Client: My target is a 2'-5' RNA ligase from Cyanophyceae: MISTEPTLYFIALLPPEAIQEEVTGYKQHFAENYQTRQALKSPPHVTLQPPFEWEVQKQGLLEEFLRGFAEVRAPVPMVLSGFGSFPPRVVYINVKKTPELLLFQSELATDLNSSLGIYDPKSKGRSFSPHMTIAFKDLRRHHFNMGWAEFKDRELYYECSSSHLTLLVFQDRRWHICGQFPLKAQVAQPLAEPN

My starting binder is a nanobody of 118 residues: EVQLVESGGGLVQPGRSLTLSCAASGFEFYTAYMGWYRQAPGKQRELVAAIDFFGTNYADSVKGRFTISRDNAKNSIYLQMNSLRPEDTALYYCAATLDFDTLLAYYWGQGTQVTVSS

Structure prediction before any mutation:
């Protein structure tokens, strides 16, 4: 008997695989040294639409929407720069608020609401704050203080892009990728790399 | 409008039990990160127990004695407090955040007092 009434999904951008491996290493470091494992229950990501309920039998409608949304848009540039925190329980990698990322998230949120009735459950008026979590939820204040002291001045810098819009489903007490939708629109010709 | 209403506090002898309740309204209950916090006089507010659809999390000081639970039909969370000690004396708050990623922007109840003394 399936007793989990709501099936939960969220929508995100994932960094390239090499960066995912490095970020998972940070999550593992926090699990080993600071007794926090909740961040390991998802791949490294930047959340665009936080968890929402959706009928599993209608997953195909959600996938078709996301595919259509993605196919007319270019890969999303991401700038990862250092570490941040939301005291007392969240440590993350900073993701810069670039115009491309902000526009992408804003258009996605608008179209999810108008086409599917999906909305962000947090209070209206909170702005999008992109970040990539490495520890949260089960991170206690003592361990937060230690982990944040270790990471607050650590250097990290990547300019990369996400080439897919990713749909995740909550199953077996963790988040699984259940769809990835290529961002297929051509970008204007790349400028020659300045030196 | 988000509302969180606690009940169940009181004065009890050490070793006894209490159940705290928090009725929630004004938000999508199932996806919220919710929990119980407590603040003893002169101390900082601390997490006691939290629950979401992943599962539960407990402060070390209450593991094995306290149990958090959720009733989605009643939009309520509960804290069963067994083997109460004088150190558990505090104002207990129900809290929720809808900000899944940051765990900021908490909504708080007014609190219910638990006093454990002979």
């Amino acid at each position: 008997m399936i007793s989990t009434e709501p099936t939960l999904y969220f929508i995100a951008l994932l960094p390239p695989e090499a960066i995912q491996e490095e970020v998972t290493g940070y999550k593992q470091h926090f699990a080993e040294n600071y007794q926090t494992r909740q961040a390991l229950k998802s791949p490294p990501h930047v959340t665009l639409q936080p968890p929402f309920e959706w009928e599993v039998q209608k997953q195909g409608l959600l996938e078709e929407f996301l595919r259509g949304f993605a196919e007319v848009r270019a890969p999303v540039p991401m700038v990862l720069s250092g570490f941040g925190s939301f005291p007392p329980r969240v440590v993350y990698i900073n993701v810069k608020k670039t115009p491309e990322l902000l526009l992408f998230q804003s258009e996605l949120a608008t179209d999810l609401n108008s086409s599917l009735g999906i909305y962000d459950p947090k209070s209206k008026g909170r702005s999008f704050s992109p970040h990539m979590t490495i520890a949260f939820k089960d991170l206690r204040r003592h361990h937060f203080n230690m982990g944040w002291a270790e990471f607050k001045d650590r250097e990290l810098y990547y300019e990369c892009s996400s080439s897919h819009l990713t749909l995740l489903v909550f199953q077996d007490r963790r988040w699984h990728i259940c769809g990835q939708f290529p961002l297929k629109a051509q970008v204007a010709q790349p400028l020659a790399e300045p030196n | 409008e988000v509302q969180l209403v606690e009940s169940g506090g009181g004065l009890v002898q050490p070793g006894r039990s209490l159940t705290l309740s928090c009725a929630a309204s004004g938000f999508e209950f199932y996806t919220a990160y919710m929990g119980w916090y407590r603040q003893a006089p002169g101390k900082q507010r601390e997490l006691v127990a939290a629950i979401d659809f992943f599962g539960t999390n407990y402060a070390d000081s209450v593991k094995g004695r306290f149990t958090i639970s959720r009733d989605n039909a009643k939009n309520s969370i509960y804290l069963q407090m067994n083997s109460l000690r004088p150190e558990d004396t505090a104002l207990y708050y129900c809290a929720a955040t809808l900000d899944f990623d940051t765990l900021l922007a908490y909504y708080w109840g007014q609190g219910t007092q638990v006093t454990v003394s002979s």

Where does it sit?

Consultant: Its binding loops, CDR1, CDR2 and CDR3, cover a site that mixes hydrophobic target residues, including L8, P51, F86, F170 and W175, with basic ones such as K137 and R140. Numbering is sequential along each chain, with no antibody scheme. Every structure and binding outcome here is a computed prediction, not a measurement. Each candidate is built on and compared with the template, meaning the best design so far.

Client: In the binder's CDR3, L98 rests against target P121. Would the L98V variant outcompete the template?

Consultant: No, it is predicted to lose. The candidate has no reliable placement on the target, so its contacts are unknown. Valine is shorter than leucine and may fail to reach the proline.

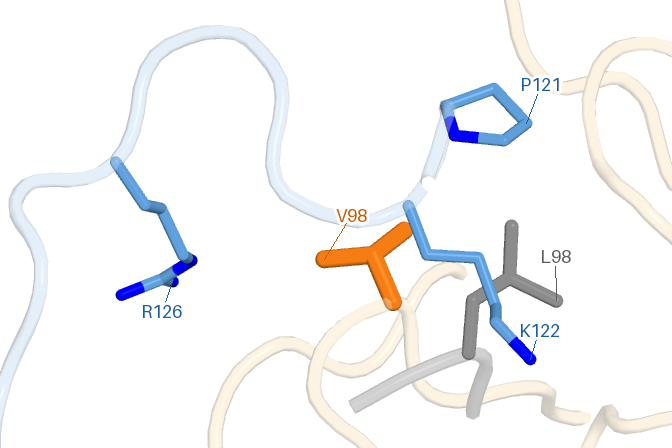
L98V near target P121, K122 and R126, with the old side chain gray, the new one orange and target residues blue. These views use one predicted model apiece and draw its polar contacts as dashes; only those that persist from model to model count as bonds in the text.

Client: Binder D52, in CDR2, forms a salt bridge with target K137. Which direction does binding move with D52E?

Consultant: Downward, in the prediction, and the bound arrangement is uncertain. Glutamate keeps the charge but adds a carbon, which suggests that side-chain length matters here.

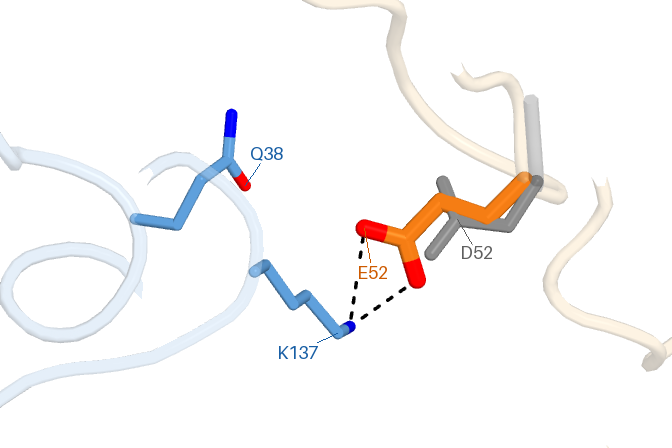
D52E with target Q38 and K137.

Client: Binder T31, in CDR1, only grazes target L8 and P51. What happens to binding with T31N?

Consultant: It is expected to go down. No dependable complex emerges, and such light original contacts do not explain the loss.

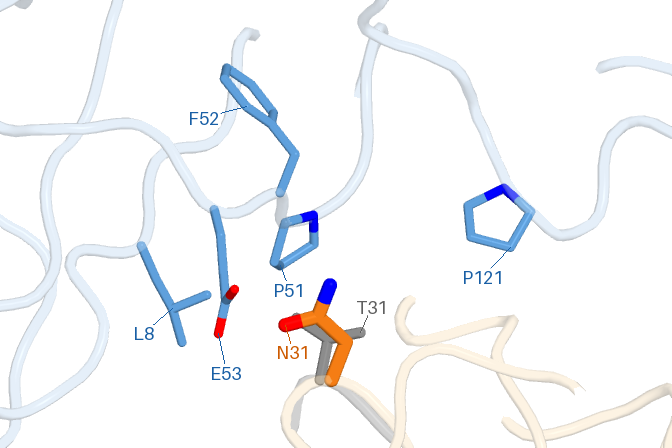
T31N among target L8, P51, F52, E53 and P121.

Client: Binder E28 hydrogen-bonds to target Y119, binder Y33 leans on target K137, and binder F53 nestles against target L8, P51, F170 and W175. Is a candidate with E28D, Y33M and F53I expected to keep, gain or lose binding?

Consultant: It is expected to lose binding, with its position unresolved. Taking an aromatic ring off that hydrophobic patch is a plausible cause, but the three substitutions cannot be judged separately.

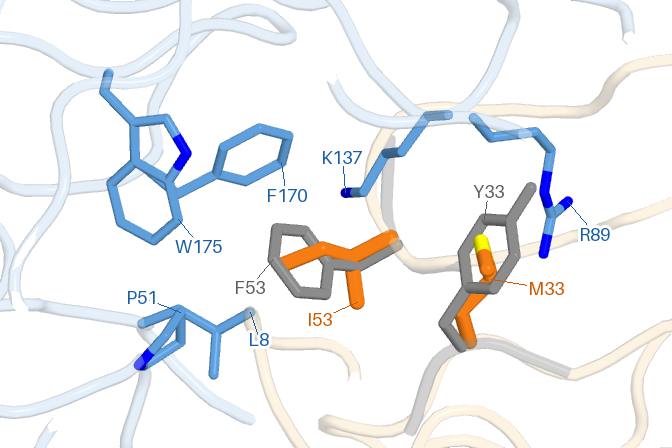
F53I and Y33M laid onto the earlier design's pose, with target L8, P51, K137, F170 and W175.

Client: Binder Y107, in CDR3, has no consistent contact with the target. Would Y107V outcompete the template?

Consultant: No, it is predicted to fall behind, and it finds no convincing fit. The contacts offer no explanation.

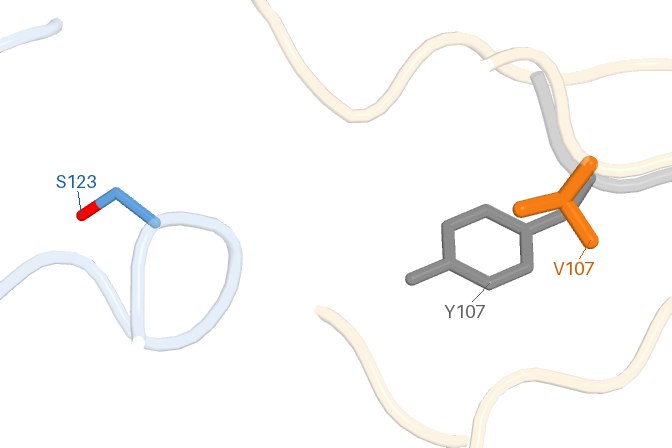
Y107V beside target S123.

Client: Which direction does binding move with Y107T, at that same position?

Consultant: Nowhere; predicted binding stays about flat, and the template stands. Threonine also makes no lasting contact, and the backbone of binder F54 loses its hydrogen bond to target R173. The ring seems dispensable here. Since threonine and valine are similar in shape, polarity may be what separates them.

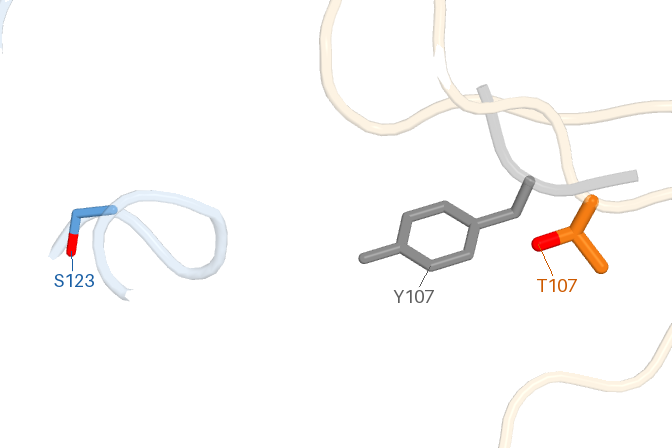
Y107T beside target S123.

Client: Binder D101, in CDR3, lies against target T47 and H131. What happens to binding with D101I?

Consultant: Modelled binding goes down, with no trustworthy structure to inspect. A branched hydrocarbon may be a poor partner for those polar side chains.

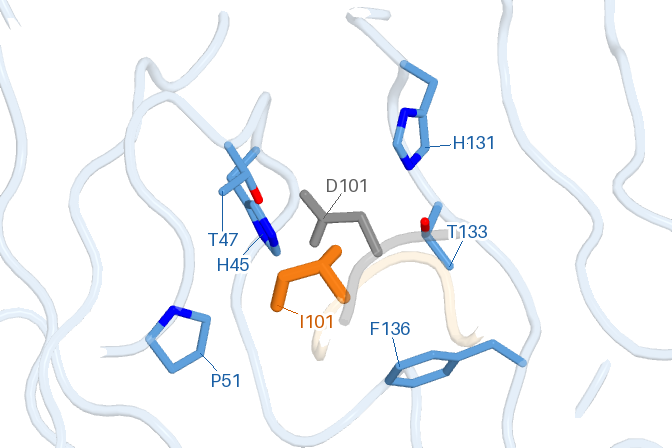
D101I with target H45, T47, H131 and T133.

Client: Its neighbor T102 touches target F86. Should T102L keep, gain or lose binding?

Consultant: It is predicted to lose binding, and where it sits is unclear. Leucine often suits an aromatic partner, but it may be too bulky for this part of the loop.

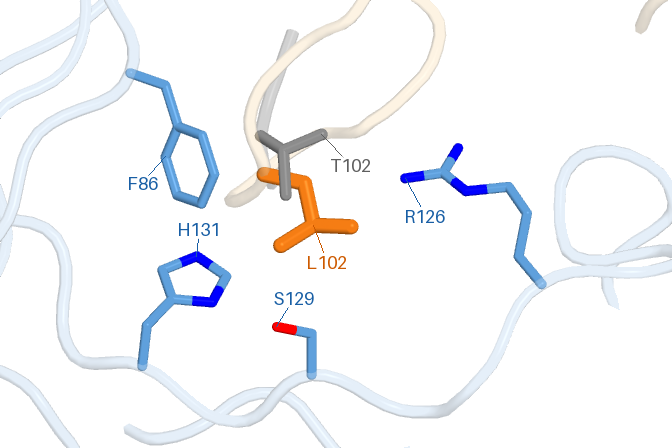
T102L with target F86, R126, S129 and H131.

Client: Binder F100 contacts target P51 and K137, binder D101 meets target T47 and H131, and binder L103 meets target V90 and K137. Would F100W, D101E and L103P together outcompete the template?

Consultant: No, the prediction has them losing, without a well-defined complex. Proline restricts the backbone and could distort CDR3, though either enlarged side chain could also contribute.

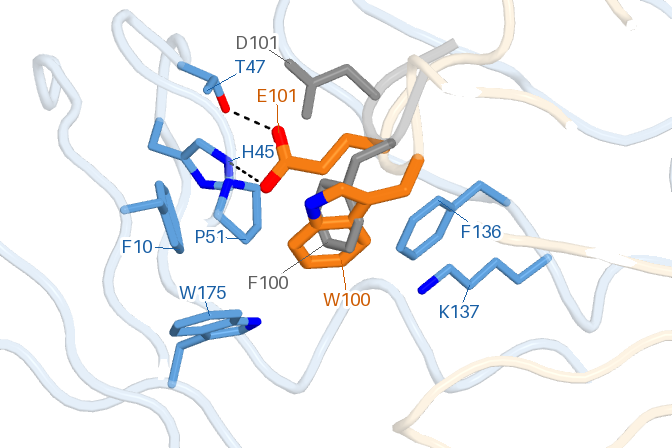
D101E and F100W with target F10, T47, P51, K137 and W175.

Client: Binder D52 pairs with target K137, binder D99 touches target K122, and binder D101 sits by target T47 and H131. Which direction does binding move with D52K, D99R and D101P?

Consultant: Downward, as computed, and no placement is credible. Removing three acids and adding two bases probably sets up repulsion at this basic surface, while the proline may alter the loop. The starting design is still the template.

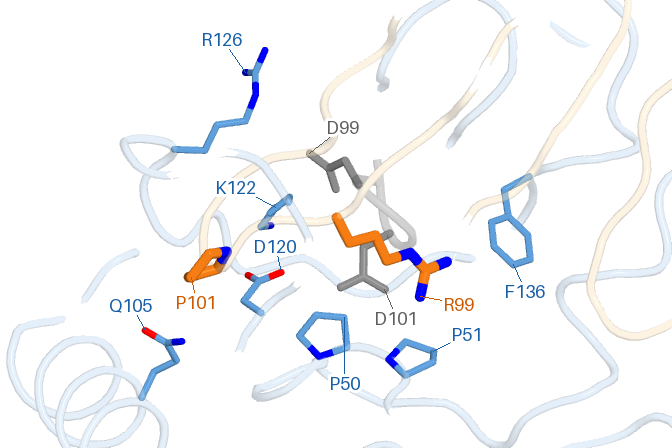
D99R and D101P laid onto the earlier design's pose, with target P50, P51, D120, K122 and R126.

Client: Back in CDR1, binder E28 has its hydrogen bond to target Y119. What happens to binding with E28N?

Consultant: It is predicted to go up by a large margin, and this candidate becomes the template. N28 hydrogen-bonds to target E53 instead. Binder T31 settles onto target L8, while binder F53 loses contact with target P51. A neutral amide plausibly removes repulsion from the acidic E53 of the target, and it can donate a hydrogen bond where a carboxylate cannot.

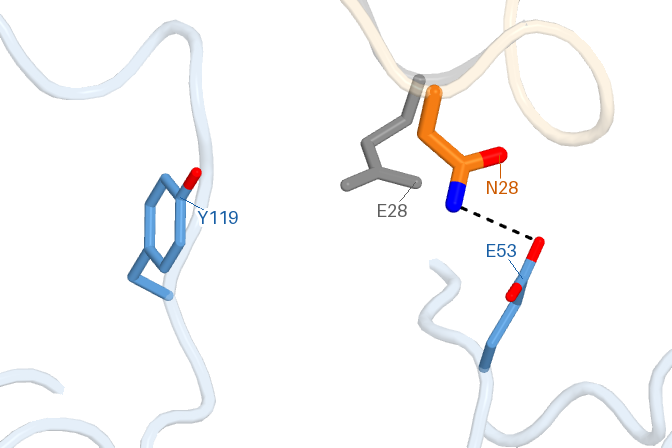
E28N with target E53 and Y119.

Client: Binder N28 now bonds to target E53, binder Y30 lies on target P6 and L8, and binder D101 touches target H131. Are N28H, Y30H and D101N together expected to keep, gain or lose binding?

Consultant: They are expected to lose a great deal. The geometry is too uncertain to read new contacts. Disturbed CDR1 packing or the missing CDR3 charge could be responsible.

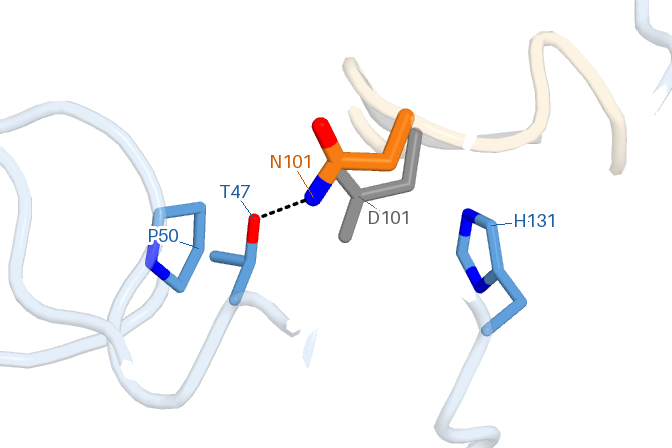
D101N with target T47, P50 and H131.

Client: Binder F54, in CDR2, lies against target Q38, K41 and F170, and its backbone hydrogen-bonds to target R173. Would F54E outcompete the template?

Consultant: Yes, it is predicted to, so F54E joins E28N in the template. E54 keeps contact with target F170 and forms a salt bridge with target K137. An acid probably suits this partly basic spot better than a plain ring. Binder Y30 also gains a hydrogen bond to target E5, while binder N28 loses its bond to target E53, so that bond appears inessential.

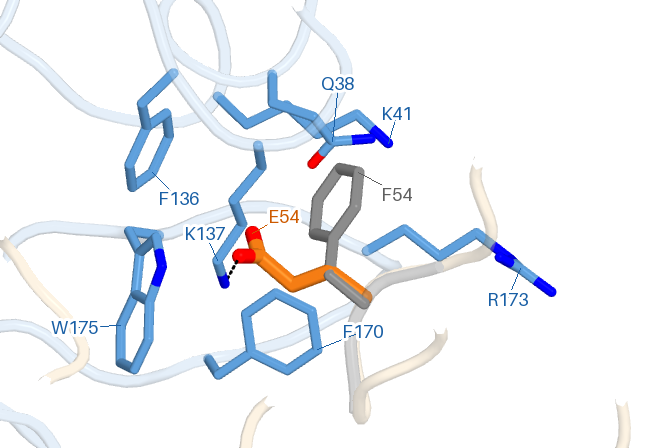
F54E with target Q38, K41, K137, F170 and R173.

Client: Binder N28 now only brushes target E53, and binder Y33 skims target R89 and K137. Binder N57, in CDR2, hydrogen-bonds to the backbone of target K137 and touches target D138. Which direction does binding move with N28R, Y33L and N57E?

Consultant: Downward, by prediction. R28 reaches target P121 and bonds to the backbone of target Y119, L33 hardly meets target R89, and E57 forms a salt bridge with that arginine. Binder F100 comes away from target K137. The new interactions may not repay those lost around that lysine, though no single substitution can be blamed.

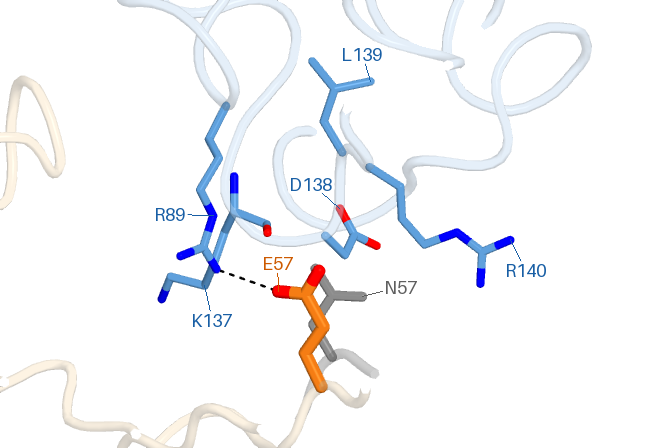
N57E with target R89, K137, D138, L139 and R140.

Client: Binder Y30 bonds to target E5 and lies along target E5, P6 and L8. Binder N28 is just in reach of target E53, and binder D101 touches target H131. What happens to binding with N28T, Y30R and D101P?

Consultant: Predicted binding drops sharply. T28 still only grazes target E53. R30 keeps contact with target L8, makes a salt bridge with target E5 and bonds to the backbone of target P6, while P101 meets target F86 and H131. These contacts look reasonable and do not explain the drop; loop strain from proline is one possibility.

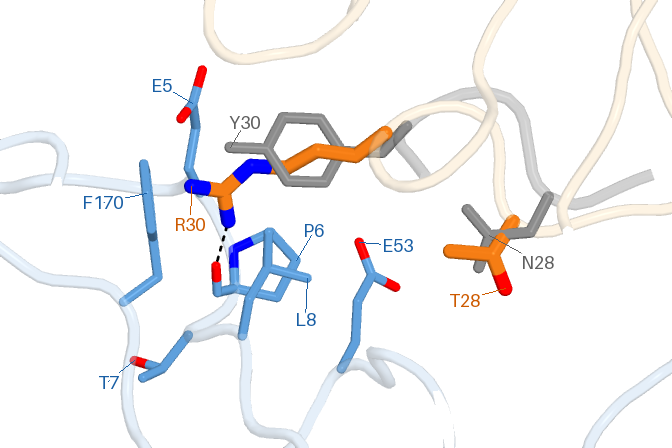
Y30R and N28T with target E5, P6, L8 and E53.

Client: Binder Y33 lightly touches target R89 and K137, binder Y58 in CDR2 skims target R140, and binder F100 rests on target P51, F136 and K137. Should Y33H, Y58F and F100W keep, gain or lose binding?

Consultant: They are predicted to gain binding, and all three enter the template. H33 presses against target R89 and hydrogen-bonds to it, F58 remains marginal, and W100 fits against target F10, P50, P51 and W175. Binder framework residue L47 now meets target R89, and binder T97 and L98 gain contacts with target S123. Histidine can accept a hydrogen bond from arginine and tryptophan offers a broader hydrophobic face, so either might help, but the credit belongs to the set.

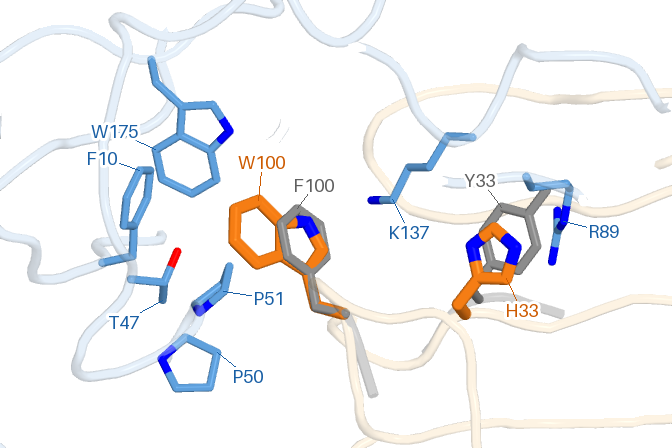
F100W and Y33H with target F10, P50, P51, R89 and W175.

Client: Binder N57 bonds to the backbone of target K137 and touches target D138. Binder L98 lies on target P121 and S123, and binder D101 on target H131, each also making a hydrogen bond through its own backbone. Would N57D, L98Y and D101E outcompete the template?

Consultant: No, they are predicted to lose heavily. D57 forms a salt bridge with target R140, Y98 keeps only target P121, and E101 bonds to target T47 while still touching target H131. Despite some new packing elsewhere, all three hydrogen bonds you describe disappear, and binder H33 and L47 lose their packing against target R89. Together, those losses probably outweigh the gains.

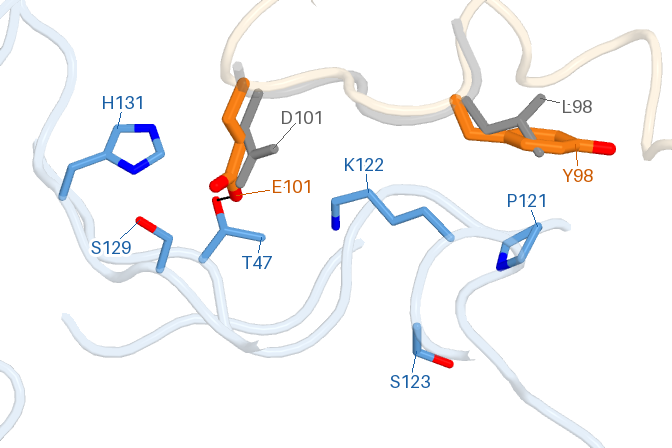
D101E and L98Y with target T47, P121, S123 and H131.

Client: Binder W100 sits against target F10, P50, P51 and W175. Which direction does binding move with W100V?

Consultant: Nowhere; computed binding is about level, and the template keeps W100. V100 makes only glancing contact with target P51, F136 and K137. Binder D99 picks up target K122 and binder D101 picks up target T47, while binder T97 and L98 lose hydrogen bonds to target S123. Either the new contacts compensate, or the large ring contributes less than its packing suggests.

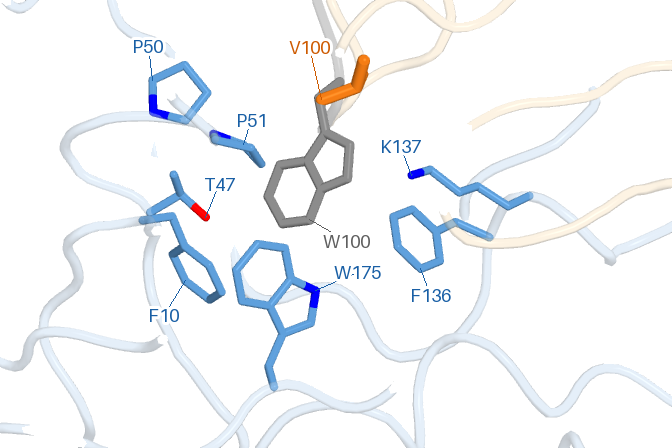
W100V with target F10, P50, P51, F136, K137 and W175.

Client: Which design ranks highest overall?

Consultant: The candidate carrying E28N, Y33H, F54E, Y58F and F100W. Its interface is modelled with confidence, and its predicted binding is far better than that of the start. Its sequence is: EVQLVESGGGLVQPGRSLTLSCAASGFNFYTAHMGWYRQAPGKQRELVAAIDFEGTNFADSVKGRFTISRDNAKNSIYLQMNSLRPEDTALYYCAATLDWDTLLAYYWGQGTQVTVSS

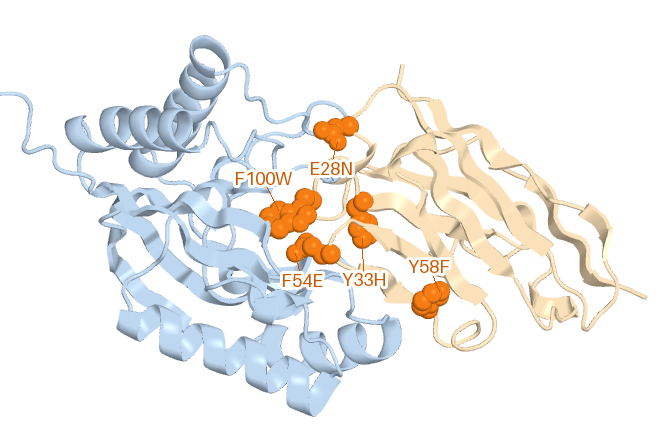
The whole final complex, with the target pale blue, the binder pale orange and side chains that differ from the start as orange spheres.

Client: What does this target want from a binder?

Consultant: The predictions favor acids facing target K137, specifically aspartate at binder position 52 and glutamate at 54, and a neutral asparagine over glutamate at 28, near target E53. In the favored design, binder Y30 and F53 cover the hydrophobic surface around target L8, binder H33 engages target R89, and binder N57 holds the target's backbone, although those four are only varied in combinations.

In CDR3, the predictions favor leucine at 98 against target P121, aspartate at 101 by target H131, and a small threonine at 102 on target F86. Position 100 is more forgiving, accepting tryptophan or valine. They argue against lengthening the acid at 52, asparagine at 31, valine at 98 or 107, and bulky aliphatic side chains at 101 or 102. Combinations that put proline into CDR3 also fare poorly, as do those that trade the hydrogen bond at 57 for a salt bridge.